Nanobody design against an SgcJ/EcaC family oxidoreductase

The target is an SgcJ/EcaC family oxidoreductase from Desulfonatronovibrio.

Target sequence: MEEKTKVSDRLKEWCQALKSADPENILACYDVHASLLPTLSSRIRRTRPELREYFEFLVQLEPGCTVQDEHVRIYGDIAINSGSYTFHVSKGGDRAAVPARFTFVYRNTGDNWLIVEHHSSLFPDD

Starting nanobody, numbered sequentially along the chain: QVQLQESGGGLVQAGGSLRLSCAASGNIDSLIYVGWYRQAPGKEREFVAAILNGRYTFYADSVKGRFTISRDNAKNTVYLQMNSLKPEDTAVYYCASGLRDYWGQGTQVTVSS

This is the structural model for those sequences.
């Protein structure tokens, strides 16, 4: 119960980090060896500089995030949260909503859950 | 390195149309975000339109309803269709990938009254 709430809070904090428009705040959510399969890039990011490159691009779109669905499962020091969220992005005063689906895998590093794997994909068309 | 090549500029009368092209070579991520910007003499470069992931489009208020941005994945090219052109649209138009990381050399658009 309490551990599931902590993992769910990490996603809320990740969404807040997006709003901060500071790539280092977003990166702080990730383990140094994390992998990212991002929504808006075809390249898988497997190093800290590669993750930074993606988030440096993303923050220029003034991103925000709303979570529609999540499902937390805990397996010892590993947790998985999967579901759907919508990115809210802006450019030139114009806005877009980008619906997506996610899987976050976390590892407990004592008192904190850090992202070790993140897959985000566009929500499919019907 | 990514290289961007603009084409399609020219001289057109007010009310006319032009279609600009931004062809990219190099990195496959080069067309994830493509923005069109313009700079009139003595003015700062300003945002015109952008396309994100081939799906999500953004327009400056001054061009909404007149300009349309699109991407042709097969040709690795982004287009800016400019209709109902006005003299105030006169500028050098630049395409940029990655929000400002890679720029083309620009193409002149001149709209006569």
């Amino acid at each position: 119960m309490e551990e599931k709430t902590k993992v769910s809070d990490r996603l809320k904090e990740w969404c807040q980090a997006l709003k901060s428009a500071d790539p280092e705040n977003i990166l702080a959510c990730y383990d140094v060896h994390a992998s990212l399969l991002p929504t808006l890039s075809s390249r898988i990011r497997r190093t800290r500089p590669e993750l930074r490159e993606y988030f440096e691009f993303l923050v220029q779109l003034e991103p925000g995030c709303t979570v529609q669905d999540e499902h937390v499962r805990i397996y010892g020091d590993i947790a998985i949260n999967s579901g759907s969220y919508t990115f809210h992005v802006s450019k030139g005063g114009d806005r877009a909503a980008v619906p997506a689906r996610f899987t976050f895998v976390y590892r407990n590093t004592g008192d904190n859950w850090l992202i070790v794997e993140h897959h985000s994909s566009l929500f499919p068309d019907d | 390195q990514v290289q961007l090549q603009e084409s399609g500029g020219g001289l057109v009368q007010a009310g006319g149309s032009l279609r600009l092209s931004c062809a990219a070579s190099g990195n496959i991520d080069s067309l994830i975000y493509v923005g069109w910007y313009r700079q009139a003499p003595g003015k700062e470069r300003e945002f015109v339109a952008a396309i994100l992931n081939g799906r999500y489009t953004f327009y400056a208020d001054s061009v909404k309803g007149r300009f349309t941005i699109s991407r042709d994945n097969a040709k690795n090219t982004v287009y800016l269709q400019m209709n109902s052109l006005k003299p105030e649209d006169t500028a050098v138009y630049y395409c940029a990938s990655g929000l400002r990381d890679y720029w083309g050399q620009g193409t002149q658009v001149t709209v006569s009254s």

All structures and outcomes here are computed predictions, and none has been checked by experiment.

Q: What does F58V do in the binder's CDR2?

A: The variant is predicted to bind far worse than the starting baseline. F58 lies against target V89, S90, K91, D94, R95 and A96, whereas with valine no reliable binding arrangement emerges. Valine is probably too small to cover this surface.

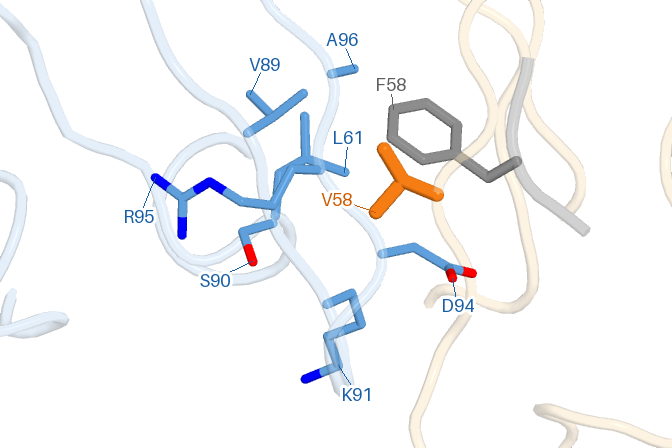
F58V with target V89, K91, D94 and A96, showing the old side chain in gray, the new one in orange and target residues in blue. Only one of the repeated predictions is pictured each time, with dashes for its possible hydrogen bonds; the text follows the consensus of the predictions, so the two can differ.

Q: How does L99V fare in CDR3?

A: It gives a better predicted binder and becomes the baseline. Leucine contacts target F57 and L61, while valine contacts E53 and F57. Binder R100 gains a salt bridge to target E53, and binder Y33 now reaches target K91. The shorter side chain may let its neighbors settle closer.

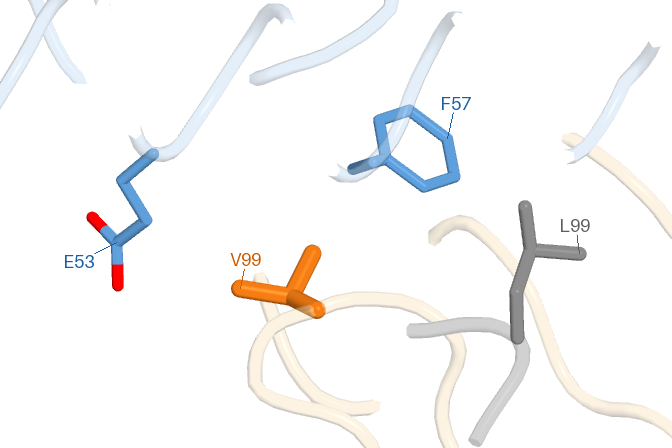
L99V with target E53 and F57.

Q: What follows from R55L in CDR2?

A: The substitution is computed to be unfavorable and is dropped. Arginine forms a salt bridge with target D125, while leucine finds no lasting partner. Other contacts rearrange too, but losing the charge pair is a plausible cause.

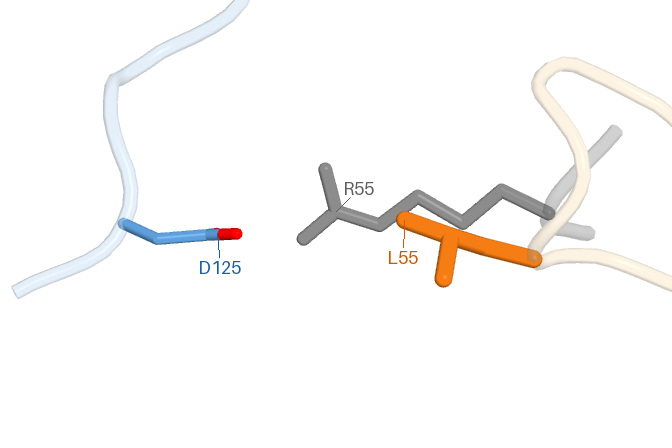
R55L with target D125.

Q: What happens with Y59W in CDR2?

A: This is a poorer predicted binder, so tyrosine stays. Both residues hydrogen-bond to target D94 through their backbone. The bulkier ring may disturb the surroundings, since binder F58 loses target R95, binder D29 loses its hydrogen bond to target S42, and the binder's R100 salt bridge to E53 disappears.

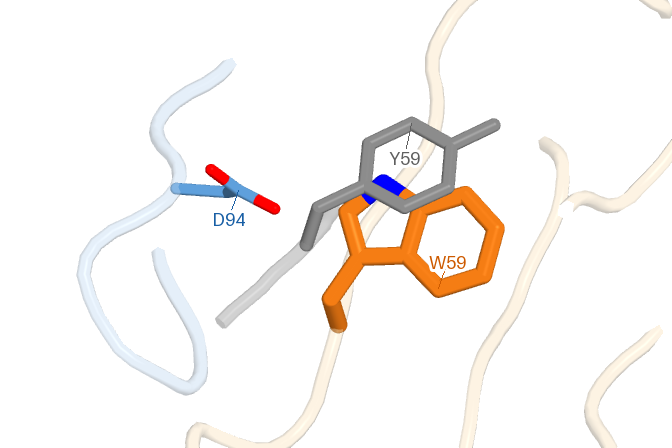
Y59W with target D94.

Q: How does L52I affect CDR2?

A: The variant is predicted to bind much worse and is discarded. Leucine rests against target L40 and L61. Isoleucine meets V98 instead, the nanobody shifts, and binder D29 loses target S41, S42 and R43. Branching nearer the backbone seems to fit poorly here.

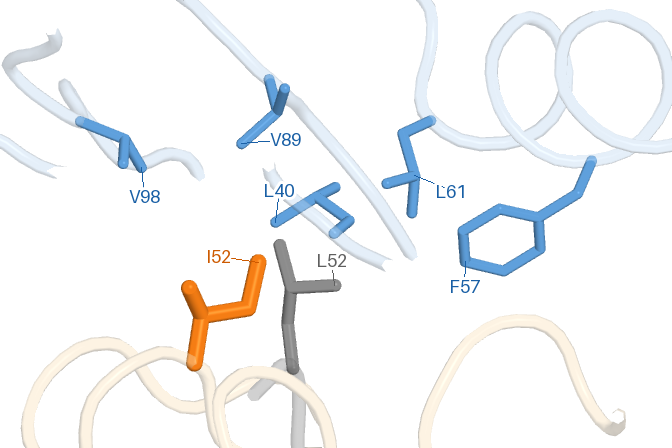
L52I with target L40, L61 and V98.

Q: What does Y33R do in CDR1?

A: It is computed to be strongly unfavorable, and the baseline stands. Tyrosine contacts target F57, L61 and K91, but the arginine variant cannot be placed with confidence. A positive charge probably suits neither the hydrophobic residues nor the lysine.

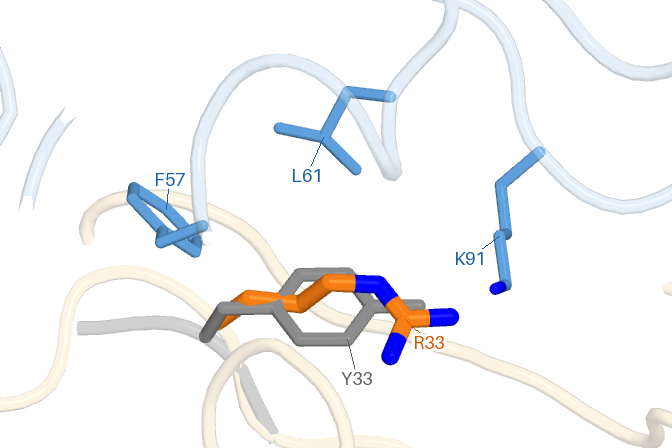
Y33R with target F57, L61 and K91.

Q: How does Y59F fare in CDR2?

A: Predicted binding is about the same, and the baseline is kept. The backbone hydrogen bond to target D94 survives, and the hydroxyl appears dispensable. Binder V99 loses target F57, and binder R100 loses its salt bridge to E53, so that broken bridge alone is unlikely to explain the Y59W result.

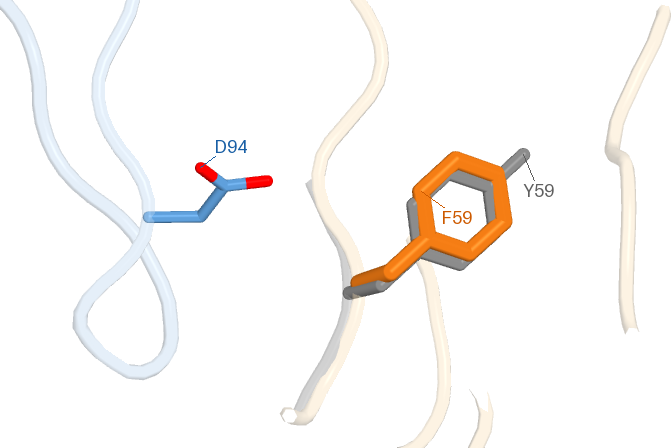
Y59F with target D94.

Q: What about Y59D at the same position?

A: This variant is predicted to bind worse and is set aside. The backbone bond persists, but the new negative charge sits close to target D94 and likely repels it.

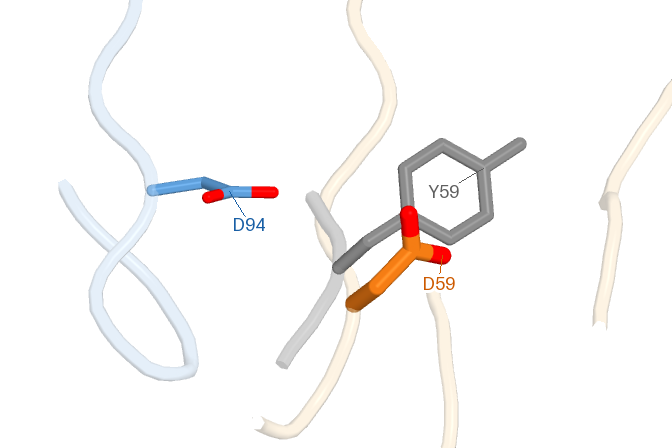
Y59D with target D94.

Q: What comes of L52V in CDR2?

A: The result is a much poorer predicted binder, so leucine remains. Its contacts with target L40 and L61 give way to an uncertain placement of the nanobody. Valine branches near the backbone as isoleucine does, suggesting that this site needs leucine's shape as well as its hydrophobicity.

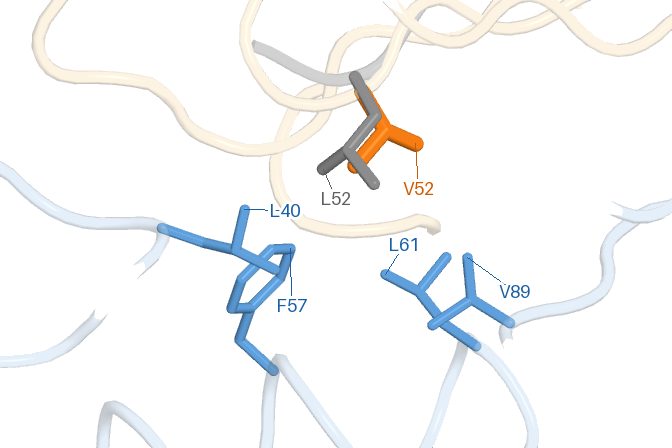
L52V with target L40, F57, L61 and V89.

Q: What is the effect of Y56L in CDR2?

A: The variant is predicted to bind far worse and is not kept. Tyrosine lies against target A96 and V98, while leucine yields no dependable model of the complex. A broad, flat ring may cover this strand better.

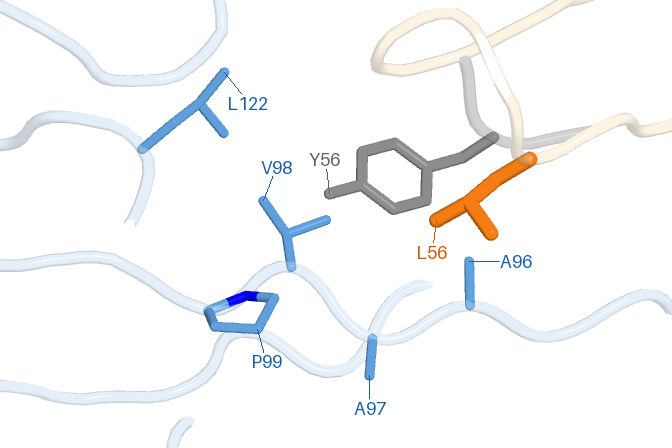
Y56L with target A96, A97 and V98.

Q: What does F58Y do in CDR2?

A: It is computed to be highly unfavorable, and phenylalanine stays. Adding just a hydroxyl leaves the binding arrangement in doubt. Taken with F58V, this suggests that the site around target V89, K91 and A96 needs a ring but cannot accommodate a polar tip.

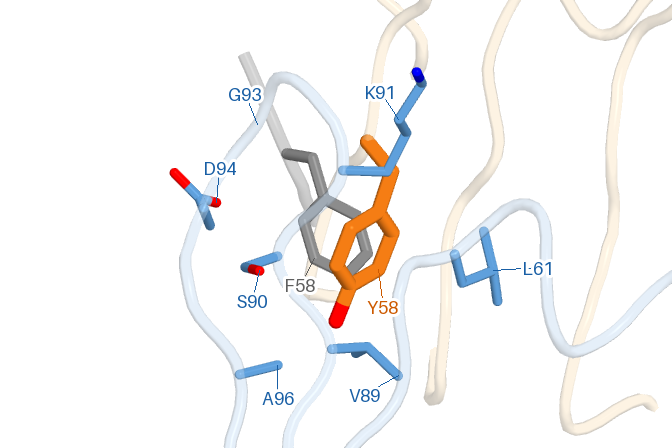
F58Y with target V89, K91, D94 and A96.

Q: How does Y33G fare in CDR1?

A: The round yields a poorer predicted binder, leaving the baseline in place. Glycine only grazes target F57 and gives up L61 and K91, presumably leaving a gap where the ring sits.

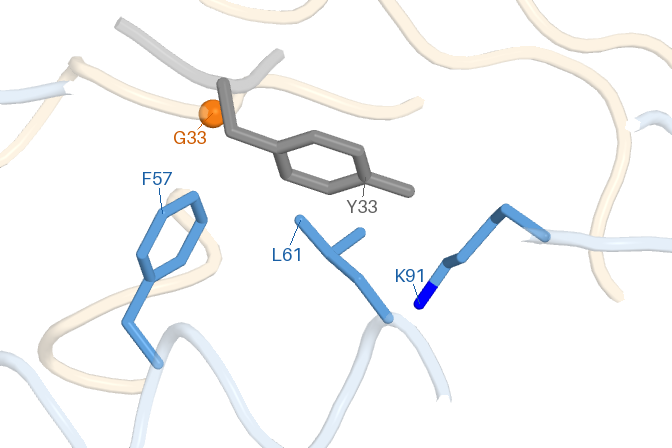
Y33G with target F57, L61 and K91.

Q: What happens with D101N in CDR3?

A: Predicted binding is essentially unchanged, and aspartate is retained. It only brushes target Q60, and asparagine makes no persistent contact, so the charge seems to contribute little.

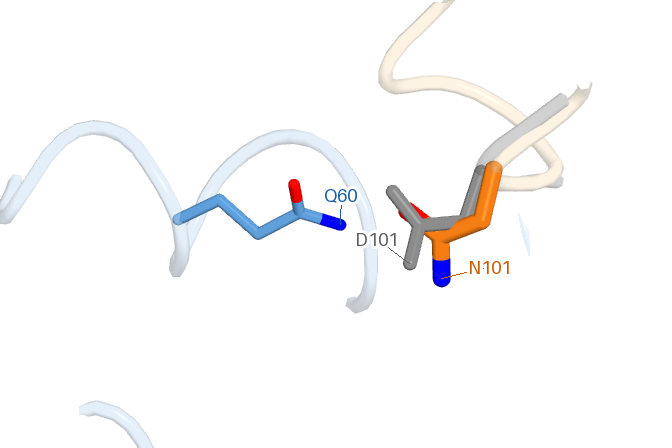
D101N with target Q60.

Q: What follows from Y33Q in CDR1?

A: The variant is predicted to bind worse and is dropped. Glutamine still reaches target F57 and K91 but misses L61. Together with the arginine and glycine results, this points to a need for tyrosine's large ring surface.

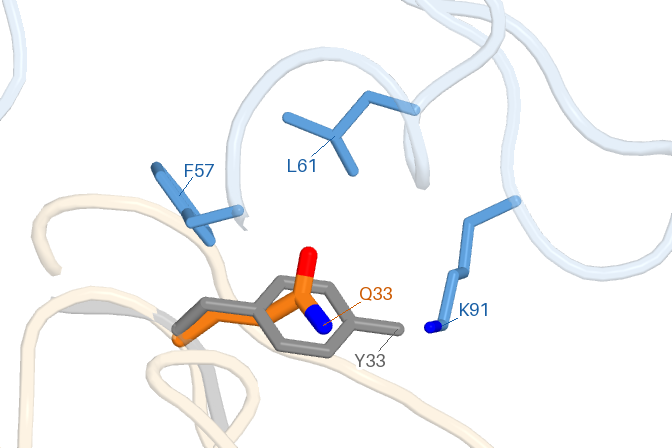
Y33Q with target F57, L61 and K91.

Q: What does N53L do in CDR2?

A: It is computed to be favorable and joins L99V in the baseline. Asparagine contacts target L40, while leucine contacts both L40 and L122, a likely better match for these nonpolar side chains. Binder Y56 also gains a hydrogen bond to the backbone of target A97. The improvement comes even though binder D29 loses target R43 and R45, binder I32 loses target F57, and binder R100 approaches the like-charged target R43.

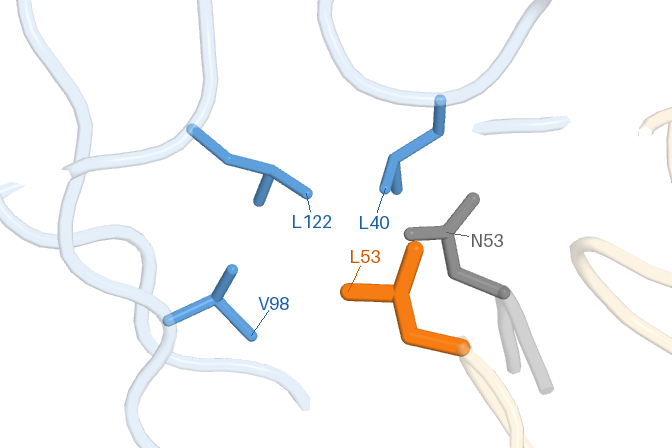
N53L with target L40, V98 and L122.

Q: How does D101S fare in CDR3?

A: It makes no clear difference to predicted binding, so the baseline stands. Serine gives up the faint contact with target Q60, and binder R100 is no longer close to target R43. As with D101N, the position appears peripheral.

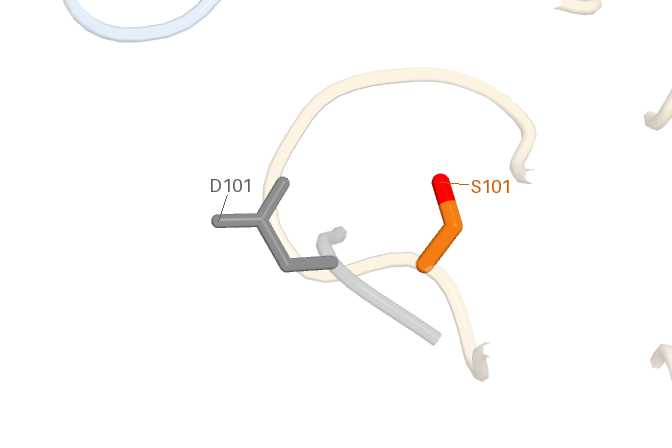
Close-up of D101S, with no target residue near enough to be drawn.

The best design overall carries L99V and N53L. It is predicted to bind far better than the start, and its modelled interface is moderately confident.

Final sequence: QVQLQESGGGLVQAGGSLRLSCAASGNIDSLIYVGWYRQAPGKEREFVAAILLGRYTFYADSVKGRFTISRDNAKNTVYLQMNSLKPEDTAVYYCASGVRDYWGQGTQVTVSS

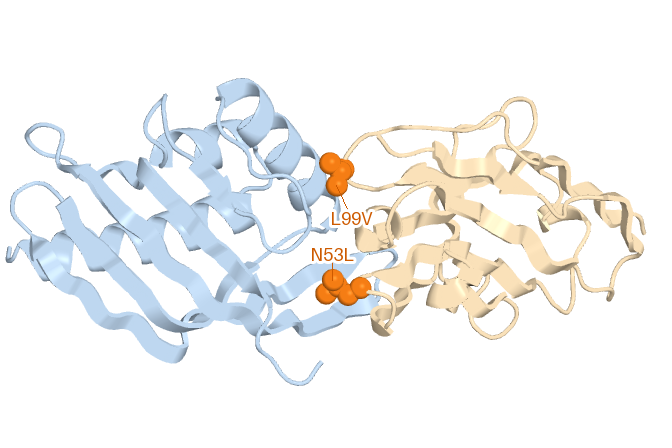
The final complex, with the target in pale blue, the binder in pale orange and the side chains that differ from the start as orange spheres.

The predictions favor closely fitted aromatic and hydrophobic side chains against this target. In the binder, that means phenylalanine at 58 against target V89, K91 and A96, tyrosine at 56 along target A96 to V98, and tyrosine at 33 against target F57 and L61. Leucines at binder 52 and 53 cover target L40, with the latter extending to L122. Valine is preferred to leucine at binder 99, and arginine to leucine at 55. Binder 59 bonds to target D94 through its backbone and accepts tyrosine or phenylalanine, while 101 tolerates asparagine or serine.

In the binder, the predictions argue against shrinking or hydroxylating F58, replacing the rings at 33 and 56, using isoleucine or valine at 52, and putting tryptophan or a negative charge at 59.